Researcher: The target is the carrier domain of PKS-NRPS hybrid synthetase psoA from Aspergillus fumigatus: TPTEARLRDVWKNVLGDIASSIPIRRSSDFFSVGGNSLILLALKAEIAQVFGVGLSVSELFQASTLELLAARLDGTS

The starting design is an antibody Fv: VH: QVQLVQSGAEVKKPGASVKVSCKASGYTFTHYNLNWMRQAPGQGLEWMGWILPSDGDTTYADKFQGRVTFTLDTSISTAYMELSRLRSDDTAVYYCARPNWKENGGALAYWGQGTLVTVSS VL: DVVMTQSPLSLPVTLGQPASISCRSSQSLLRSRGYTELHWYLQKPGQSPQLLIYLVSNRASGVPDRFSGSGSGTDFTLKISRVEAEDVGVYYCMQNLHLPHTFGQGTKLEIK

The two are predicted to dock like this:
Amino acid sequence: TPTEARLRDVWKNVLGDIASSIPIRRSSDFFSVGGNSLILLALKAEIAQVFGVGLSVSELFQASTLELLAARLDGTS
Amino acid sequence: QVQLVQSGAEVKKPGASVKVSCKASGYTFTHYNLNWMRQAPGQGLEWMGWILPSDGDTTYADKFQGRVTFTLDTSISTAYMELSRLRSDDTAVYYCARPNWKENGGALAYWGQGTLVTVSS
Amino acid sequence: DVVMTQSPLSLPVTLGQPASISCRSSQSLLRSRGYTELHWYLQKPGQSPQLLIYLVSNRASGVPDRFSGSGSGTDFTLKISRVEAEDVGVYYCMQNLHLPHTFGQGTKLEIK
Repeated sequence: TPTEARLRDVWKNVLGDIASSIPIRRSSDFFSVGGNSLILLALKAEIAQVFGVGLSVSELFQASTLELLAARLDGTS
Repeated sequence: QVQLVQSGAEVKKPGASVKVSCKASGYTFTHYNLNWMRQAPGQGLEWMGWILPSDGDTTYADKFQGRVTFTLDTSISTAYMELSRLRSDDTAVYYCARPNWKENGGALAYWGQGTLVTVSS
Repeated sequence: DVVMTQSPLSLPVTLGQPASISCRSSQSLLRSRGYTELHWYLQKPGQSPQLLIYLVSNRASGVPDRFSGSGSGTDFTLKISRVEAEDVGVYYCMQNLHLPHTFGQGTKLEIK
């Protein structure tokens, strides 16, 4: 989806070199592709900057795949 | 429909503090960050920072760090901006705004009506 | 801080004529993978700013098609193909890629 595409770019930016050679698919899990708790804080900040949406750390843990997080962002209203 | 309604104009003396409110309606308050800007008379817009209503996390522009505090009362869907140790060059119209990311990405789509704060001796 | 420089700062225009406003940033506004975080706002006299163009070239809902945006990297342009009386106000470019977010100085458009 468009949200997944935008979010994929956010993940690549946050993961940096970790993500440079790894495809990020909709089923990819943030922690499985190299994310950790420290990088998760960077993801939170980047989502706030890119989408204008504030997600808590617990929400990010609960929606840890690209498609789940994109769905959570699509549910804002 | 989305609305951001701000508190009324204030007149303050130098050294005092001011607290401006921004009451949100028409959307789920915790879904979007709230940005604060100001605009001195005849001048351009200046971003002061934002607050994330989901957990209260704040980001302040360096210029205001140490003088500004953003707070929330989620029970009434209201954000607050408090600016302390006021100087005459803090005279400005203060705005809250939020993005509408589905339509406009991170751009600030909805703005409050503005609150004039006048600081004079 | 990213400096956003607009020109001209004052723009008197005859009704029906085109207008063009330039915005230059001191750093690239290109986000990886094709998103450029440059937006345009119009502040009509006595009103709050309103979003006009987002992500360089996309018109916000309700914005007439006589408004267009273009540019890339650090150089951006807002064009009005035929200025109308309702277009009077101050135009701001704004970037939200780098913290702190910053605005241009504003371009005051007036009908002469």

How does it sit?

Modeller: Every structure and binding effect here is computed, not measured. Numbering is sequential along each chain, and residues without a chain label are the target's. The heavy chain lies along Ala48 to Gly54. Heavy-chain Asp55 and Asp57 form salt bridges with target Lys44, while heavy-chain Trp101 rests against target Thr3, Phe51 and Leu73. The light chain pairs charges with Arg6, Asp9 and Glu46.

Researcher: Heavy-chain p.Leu52Tyr/light-chain p.Tyr35Phe replaces a leucine touching Ala48 and Gly54 and a tyrosine touching Arg6. Is the effect on affinity positive, negative, or null?

Modeller: Negative, by prediction. No reliable pose emerges. The larger ring at heavy-chain position 52 may crowd the target, but neither substitution is isolated.

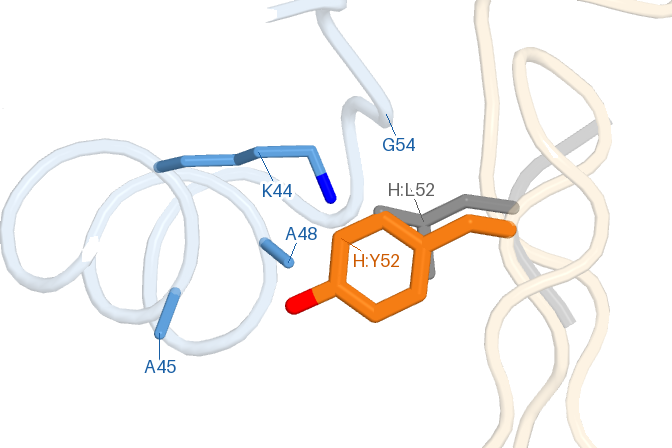
Heavy-chain p.Leu52Tyr is shown with the old side chain gray, the new one orange, and target Lys44, Ala48 and Gly54 blue. The close-ups each come from a single predicted structure, whose polar contacts are dashed; the description keeps to bonds found in a majority of the models.

Researcher: Heavy-chain p.Ser54Arg/p.Gly106Asp changes a serine hydrogen-bonded to Gly54's backbone and a glycine grazing Val50. Does it improve binding, or is it a liability?

Modeller: It's a predicted liability. The placement is uncertain; perhaps one or both sites lack room for a larger, charged residue.

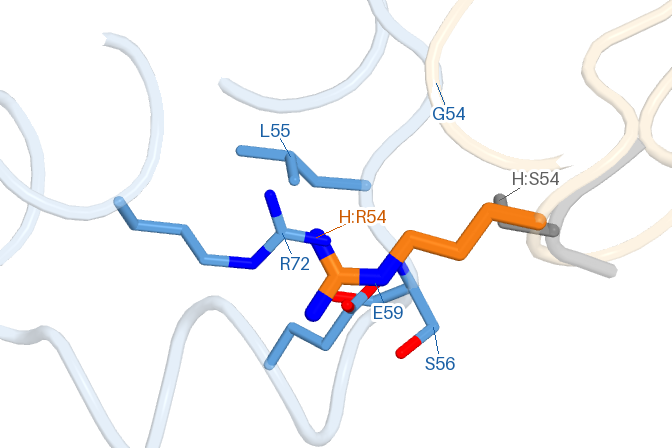
Heavy-chain p.Ser54Arg is overlaid on the earlier pose near target Gly54, Leu55 and Ser56.

Researcher: In heavy-chain p.Asn33Thr/light-chain p.Tyr35Ala, the outgoing asparagine bonds to the backbones of Ala48 and Gly52, and the tyrosine touches Arg6. Is binding preserved, improved, or reduced?

Modeller: Improved in the model, making this the best design so far. Threonine keeps the Gly52 backbone bond and nestles against Ala48 and Gly52, while alanine hardly reaches Arg6. Light-chain Ser32 and Arg33 gain hydrogen bonds to target Asn13, though the Asp9 salt bridge goes. Compact threonine may suit its small neighbours, but either substitution could be responsible.

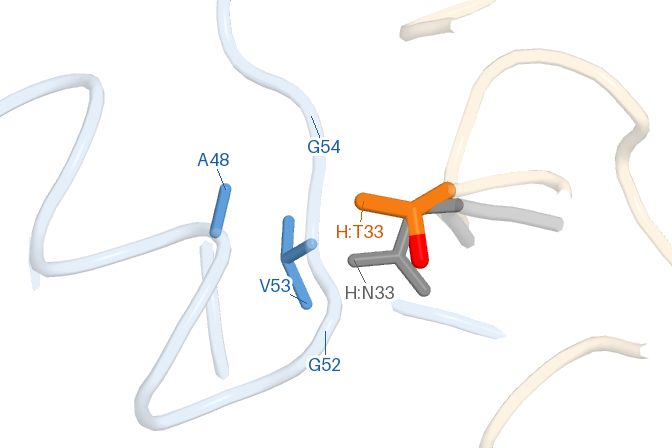
Heavy-chain p.Asn33Thr appears beside target Ala48 and Gly52.

Researcher: Heavy-chain p.Thr28Leu/light-chain p.Gly34Asp replaces a threonine hydrogen-bonded to Ser77 and a glycine skimming Arg6. Does it make the binder less effective?

Modeller: No; it's predicted to be about equally effective, and isn't kept. Neither new residue holds a target contact. Heavy-chain His31 trades target Thr76 and Ser77 for Val53 and Leu73, possibly compensating.

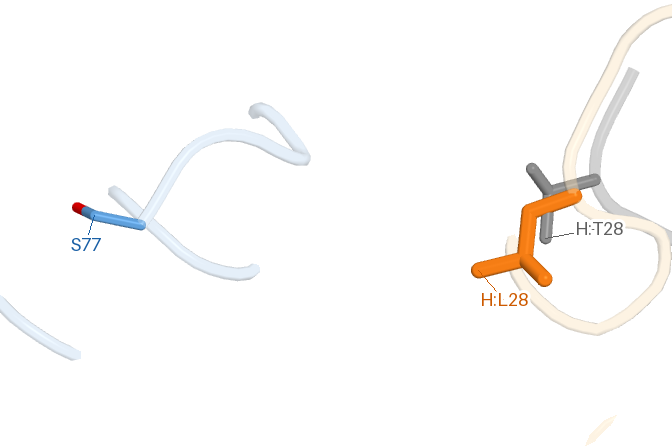
Heavy-chain p.Thr28Leu appears with target Ser77.

Researcher: Heavy-chain p.Leu52Asn/light-chain p.Ala35Tyr changes a leucine against Gly54 and the alanine grazing Arg6. Does binding rise?

Modeller: Yes, predicted binding rises, and both substitutions carry forward. Asparagine still touches Gly54 and adds a hydrogen bond to Leu55's backbone, while the restored tyrosine leans on Arg6. Heavy-chain Ser54 also reaches target Ser56's backbone. Small polar groups plausibly suit this exposed loop, though the tyrosine may contribute.

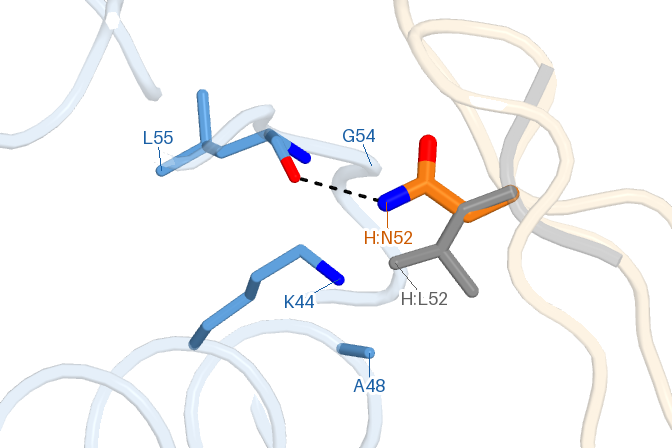
Heavy-chain p.Leu52Asn appears beside target Gly54 and Leu55.

Researcher: Light-chain p.Ser32Tyr replaces a serine that only brushes Arg6 and Asp9. Is the effect on affinity positive, negative, or null?

Modeller: Positive, as computed, so it stays. Tyrosine lies against Asp9, Val10 and Asn13 and hydrogen-bonds to Glu46. Its ring probably spans a gap that serine cannot.

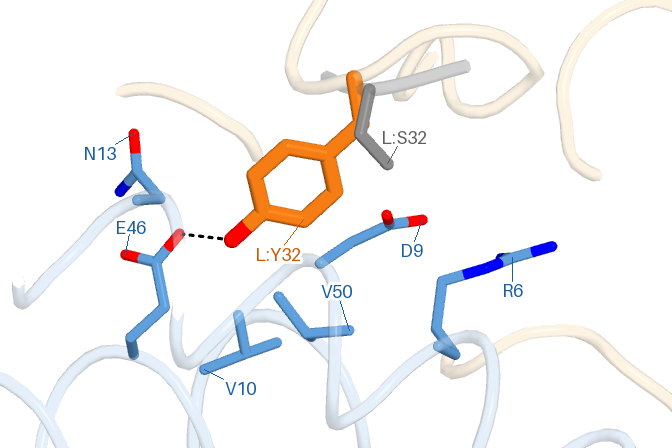
Light-chain p.Ser32Tyr appears among target Asp9, Val10, Asn13 and Glu46.

Researcher: Heavy-chain p.Pro99Ser/light-chain p.Tyr35Val changes residues resting on Gly52 and Arg6, respectively. Does it improve binding, or is it a liability?

Modeller: It's a liability in the model. Serine bonds to Phe51's backbone, valine still touches Arg6, and heavy-chain Gly106 gains a backbone bond with target Val50. These contacts don't explain the decline.

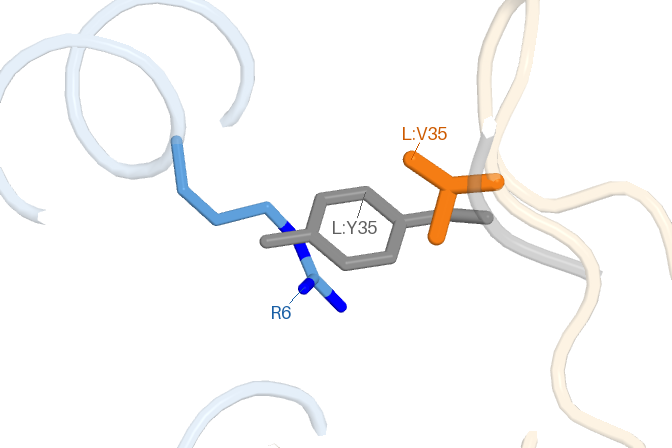
Light-chain p.Tyr35Val appears beside target Arg6.

Researcher: Heavy-chain p.Asp55Leu replaces an aspartate paired with Lys44. Is binding preserved, improved, or reduced?

Modeller: Greatly reduced, by prediction, with no dependable pose. Leucine cannot form a salt bridge, which suggests that this charge pair matters even with heavy-chain Asp57 still present.

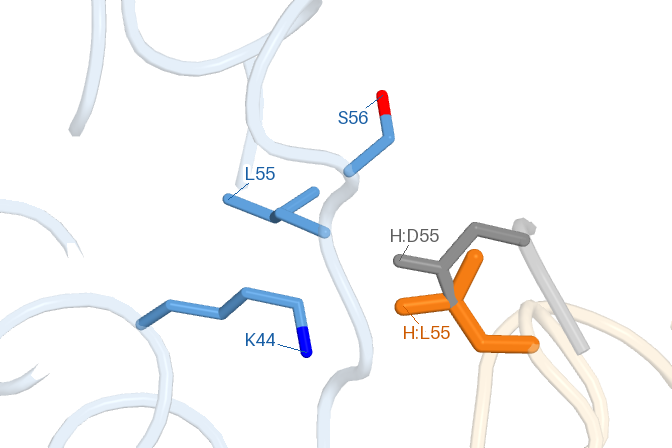
Heavy-chain p.Asp55Leu appears near target Lys44.

Researcher: Heavy-chain p.Asp55Tyr/light-chain p.Tyr32Trp changes that same aspartate and the tyrosine contacting Asp9, Val10, Asn13 and Glu46. Is this mutant less effective at binding?

Modeller: Yes, it's predicted to be far less effective, and cannot be placed confidently. Losing the charge again could suffice, so tryptophan's own effect is unknown.

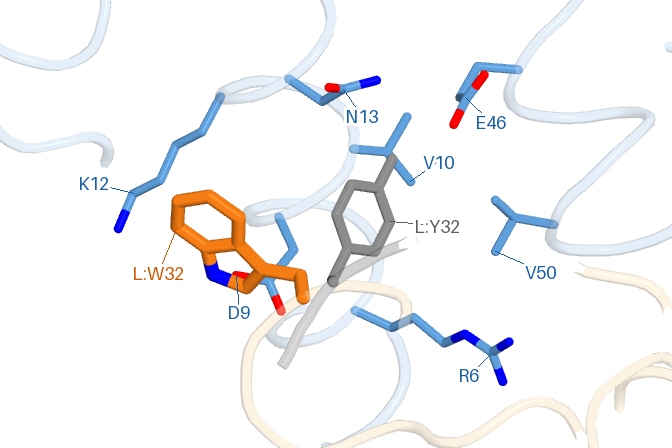
Light-chain p.Tyr32Trp appears near target Asp9, Val10, Asn13 and Glu46.

Researcher: Heavy-chain p.His31Trp replaces a histidine now touching Val53 and Leu73 and hydrogen-bonding to Arg72 and the backbones of Gly54 and Leu73. Does binding rise?

Modeller: No, modelled binding falls. Tryptophan keeps the Gly54 backbone bond but lies against Arg72 and Gly75. That packing apparently fails to repay the lost contacts, including the other hydrogen bonds.

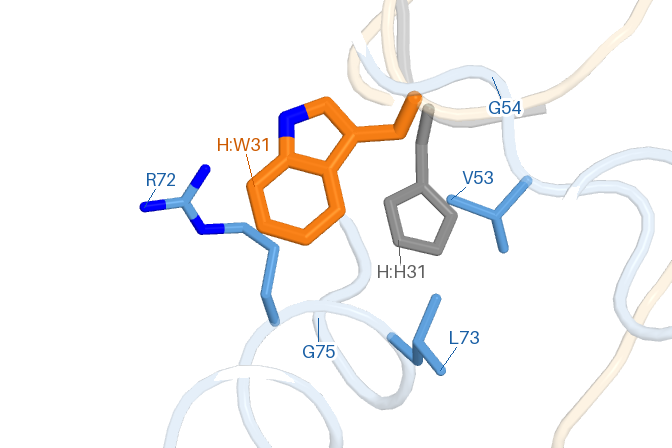
Heavy-chain p.His31Trp appears among target Gly54, Arg72, Leu73 and Gly75.

Researcher: In heavy-chain p.Gly106Asn/light-chain p.Tyr35Ser/light-chain p.Leu97Tyr, the outgoing glycine skims Val50 and Phe51, the tyrosine touches Arg6, and the leucine's backbone bonds to Gln49. Is the effect on affinity positive, negative, or null?

Modeller: Positive in the prediction, and all three join the best design so far. Asparagine hydrogen-bonds to Gln49's backbone, while serine only grazes Arg6 and the new tyrosine hardly meets Gln49. Heavy-chain Thr28 and His31 regain bonds to target Ser77. The asparagine's bond is a plausible contributor, but isn't tested alone.

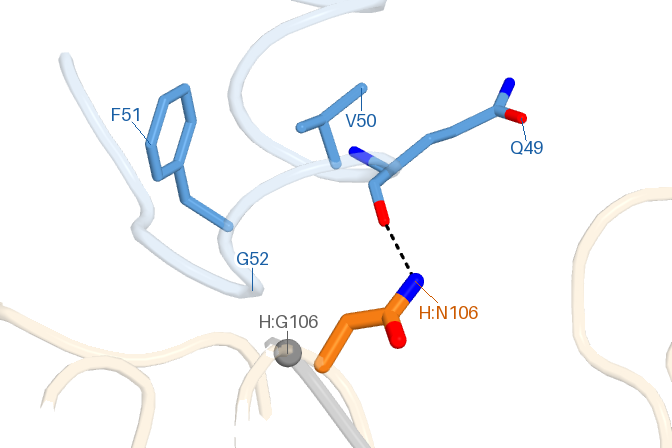
Heavy-chain p.Gly106Asn appears beside target Gln49, Val50 and Phe51.

Researcher: Heavy-chain p.Tyr27Leu/p.His31Gln changes a tyrosine brushing Ser77 and the histidine now contacting Gly54, Thr76 and Ser77. Does it improve binding, or is it a liability?

Modeller: Neither; it's computed to be roughly neutral, and isn't adopted. Leucine makes no lasting contact. Glutamine keeps the Gly54 backbone bond and hydrogen-bonds to Arg72 and Leu73's backbone, perhaps offsetting losses around Thr76 and Ser77.

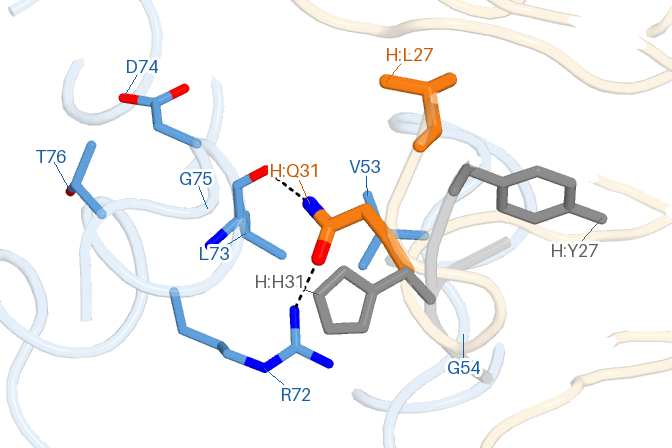
Heavy-chain p.Tyr27Leu/p.His31Gln appears with target Gly54, Arg72, Leu73 and Thr76.

Researcher: Heavy-chain p.Tyr32Lys/heavy-chain p.Asn106Arg/light-chain p.Arg33Tyr replaces a tyrosine on Thr76, the asparagine bonded to Gln49, and an arginine along Asp9, Lys12 and Asn13. Does it make the binder less effective?

Modeller: Yes, much less effective, by prediction. Disturbing three contact sites together may be too much, but without a trustworthy pose the cause is unresolved.

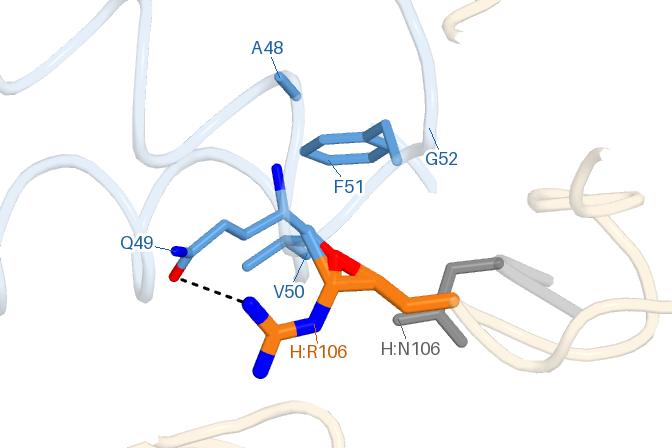
Heavy-chain p.Asn106Arg appears near target Gln49, Val50 and Phe51.

Researcher: Light-chain p.Arg33Lys changes only that arginine along Asp9, Lys12 and Asn13. Does binding rise?

Modeller: No, it's expected to fall. Lysine touches only Asp9, and light-chain Tyr32 loses its backbone bond to target Asn13, although new bonds to Gln49 appear elsewhere. Since the charge is unchanged, arginine's reach and broad, flat tip probably matter.

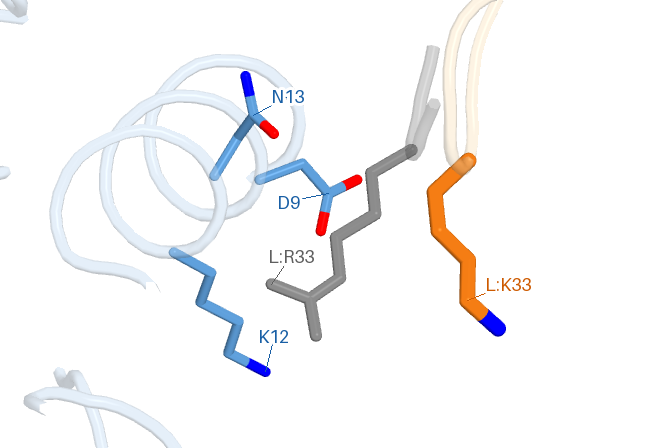
Light-chain p.Arg33Lys appears beside target Asp9, Lys12 and Asn13.

Researcher: Heavy-chain p.Asn106Gly/light-chain p.Arg33Gln replaces the asparagine bonded to Gln49 and the same arginine. Is binding preserved, improved, or reduced?

Modeller: Sharply reduced in the model. Glycine merely skims Val50 and Phe51, glutamine hydrogen-bonds to Lys12 alone, and the bond to Asn13 disappears again. The losses at the two sites may add up.

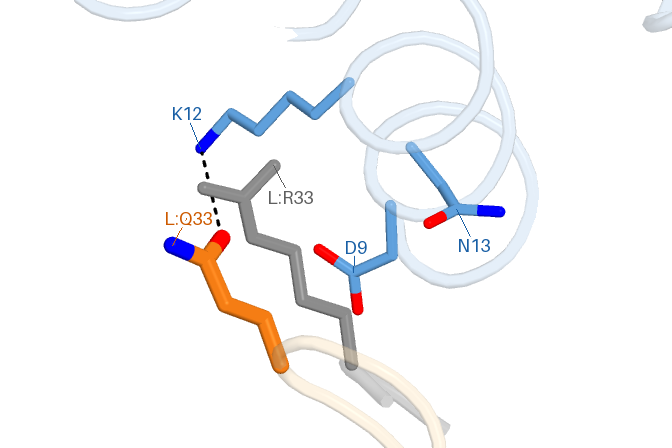
Light-chain p.Arg33Gln appears beside target Asp9, Lys12 and Asn13.

Researcher: Heavy-chain p.Asn52Arg/p.Ser54Glu changes two residues that together hydrogen-bond along the target backbone from Gly54 to Ser56. Is the effect on affinity positive, negative, or null?

Modeller: Strongly negative, as computed, with no convincing pose. Long, charged side chains probably cannot reproduce those close backbone bonds.

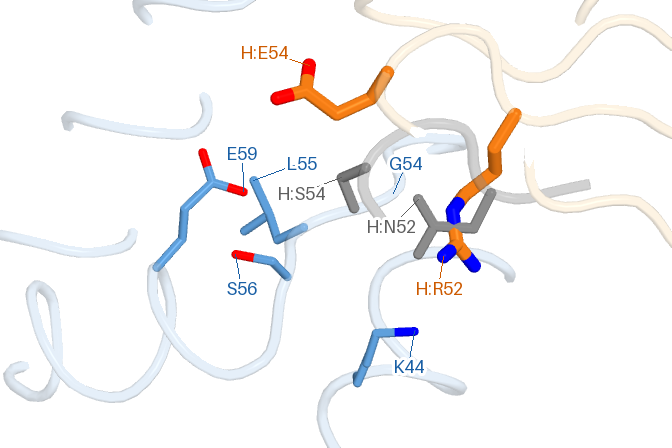
Heavy-chain p.Asn52Arg/p.Ser54Glu appears near target Lys44, Gly54, Leu55 and Ser56.

Researcher: Which design is best overall?

Modeller: The one carrying heavy-chain p.Asn33Thr/p.Leu52Asn/p.Gly106Asn and light-chain p.Ser32Tyr/p.Tyr35Ser/p.Leu97Tyr. Its predicted binding is far better than the starting design's, with moderate confidence in the interface.

Its sequence is: VH: QVQLVQSGAEVKKPGASVKVSCKASGYTFTHYTLNWMRQAPGQGLEWMGWINPSDGDTTYADKFQGRVTFTLDTSISTAYMELSRLRSDDTAVYYCARPNWKENGNALAYWGQGTLVTVSS VL: DVVMTQSPLSLPVTLGQPASISCRSSQSLLRYRGSTELHWYLQKPGQSPQLLIYLVSNRASGVPDRFSGSGSGTDFTLKISRVEAEDVGVYYCMQNYHLPHTFGQGTKLEIK

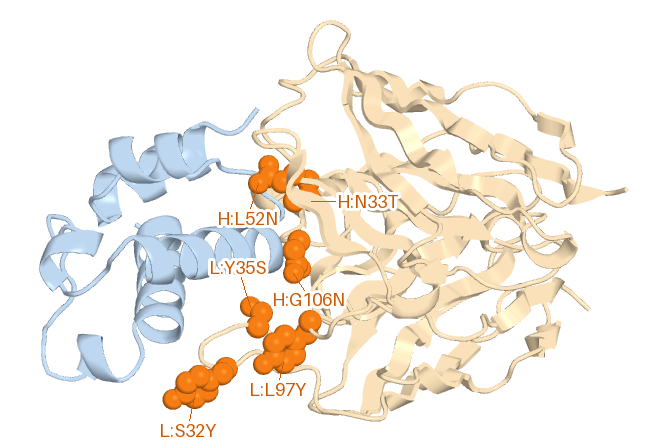
The whole complex shows the target pale blue, the binder pale orange, and side chains differing from the start as orange spheres.

Researcher: What does this target want from a binder?

Modeller: The predictions favor small polar residues that hydrogen-bond to its backbone between Gln49 and Ser56: heavy-chain Thr33, Asn52, Ser54 and Asn106, though each is tested only in combination. They also favor negative charge facing target Lys44, from heavy-chain Asp55 alongside Asp57. Heavy-chain Trp50 and Trp101 supply broad packing, and light-chain Arg31 pairs with target Glu46, but these are never varied.

Along the target helix bearing Asp9 and Asn13, the favored residues are light-chain Arg33 and Tyr32, although that tyrosine retains only a backbone bond to target Asn13 in the final model. Light-chain position 35 seems more permissive, since improved mutants carry alanine, tyrosine or serine there.

The predictions argue against removing the charge at heavy-chain position 55, putting tryptophan at heavy-chain position 31, or replacing light-chain Arg33, even with lysine. More tentatively, they disfavor bulky or charged side chains at heavy-chain positions 52, 54 and 106.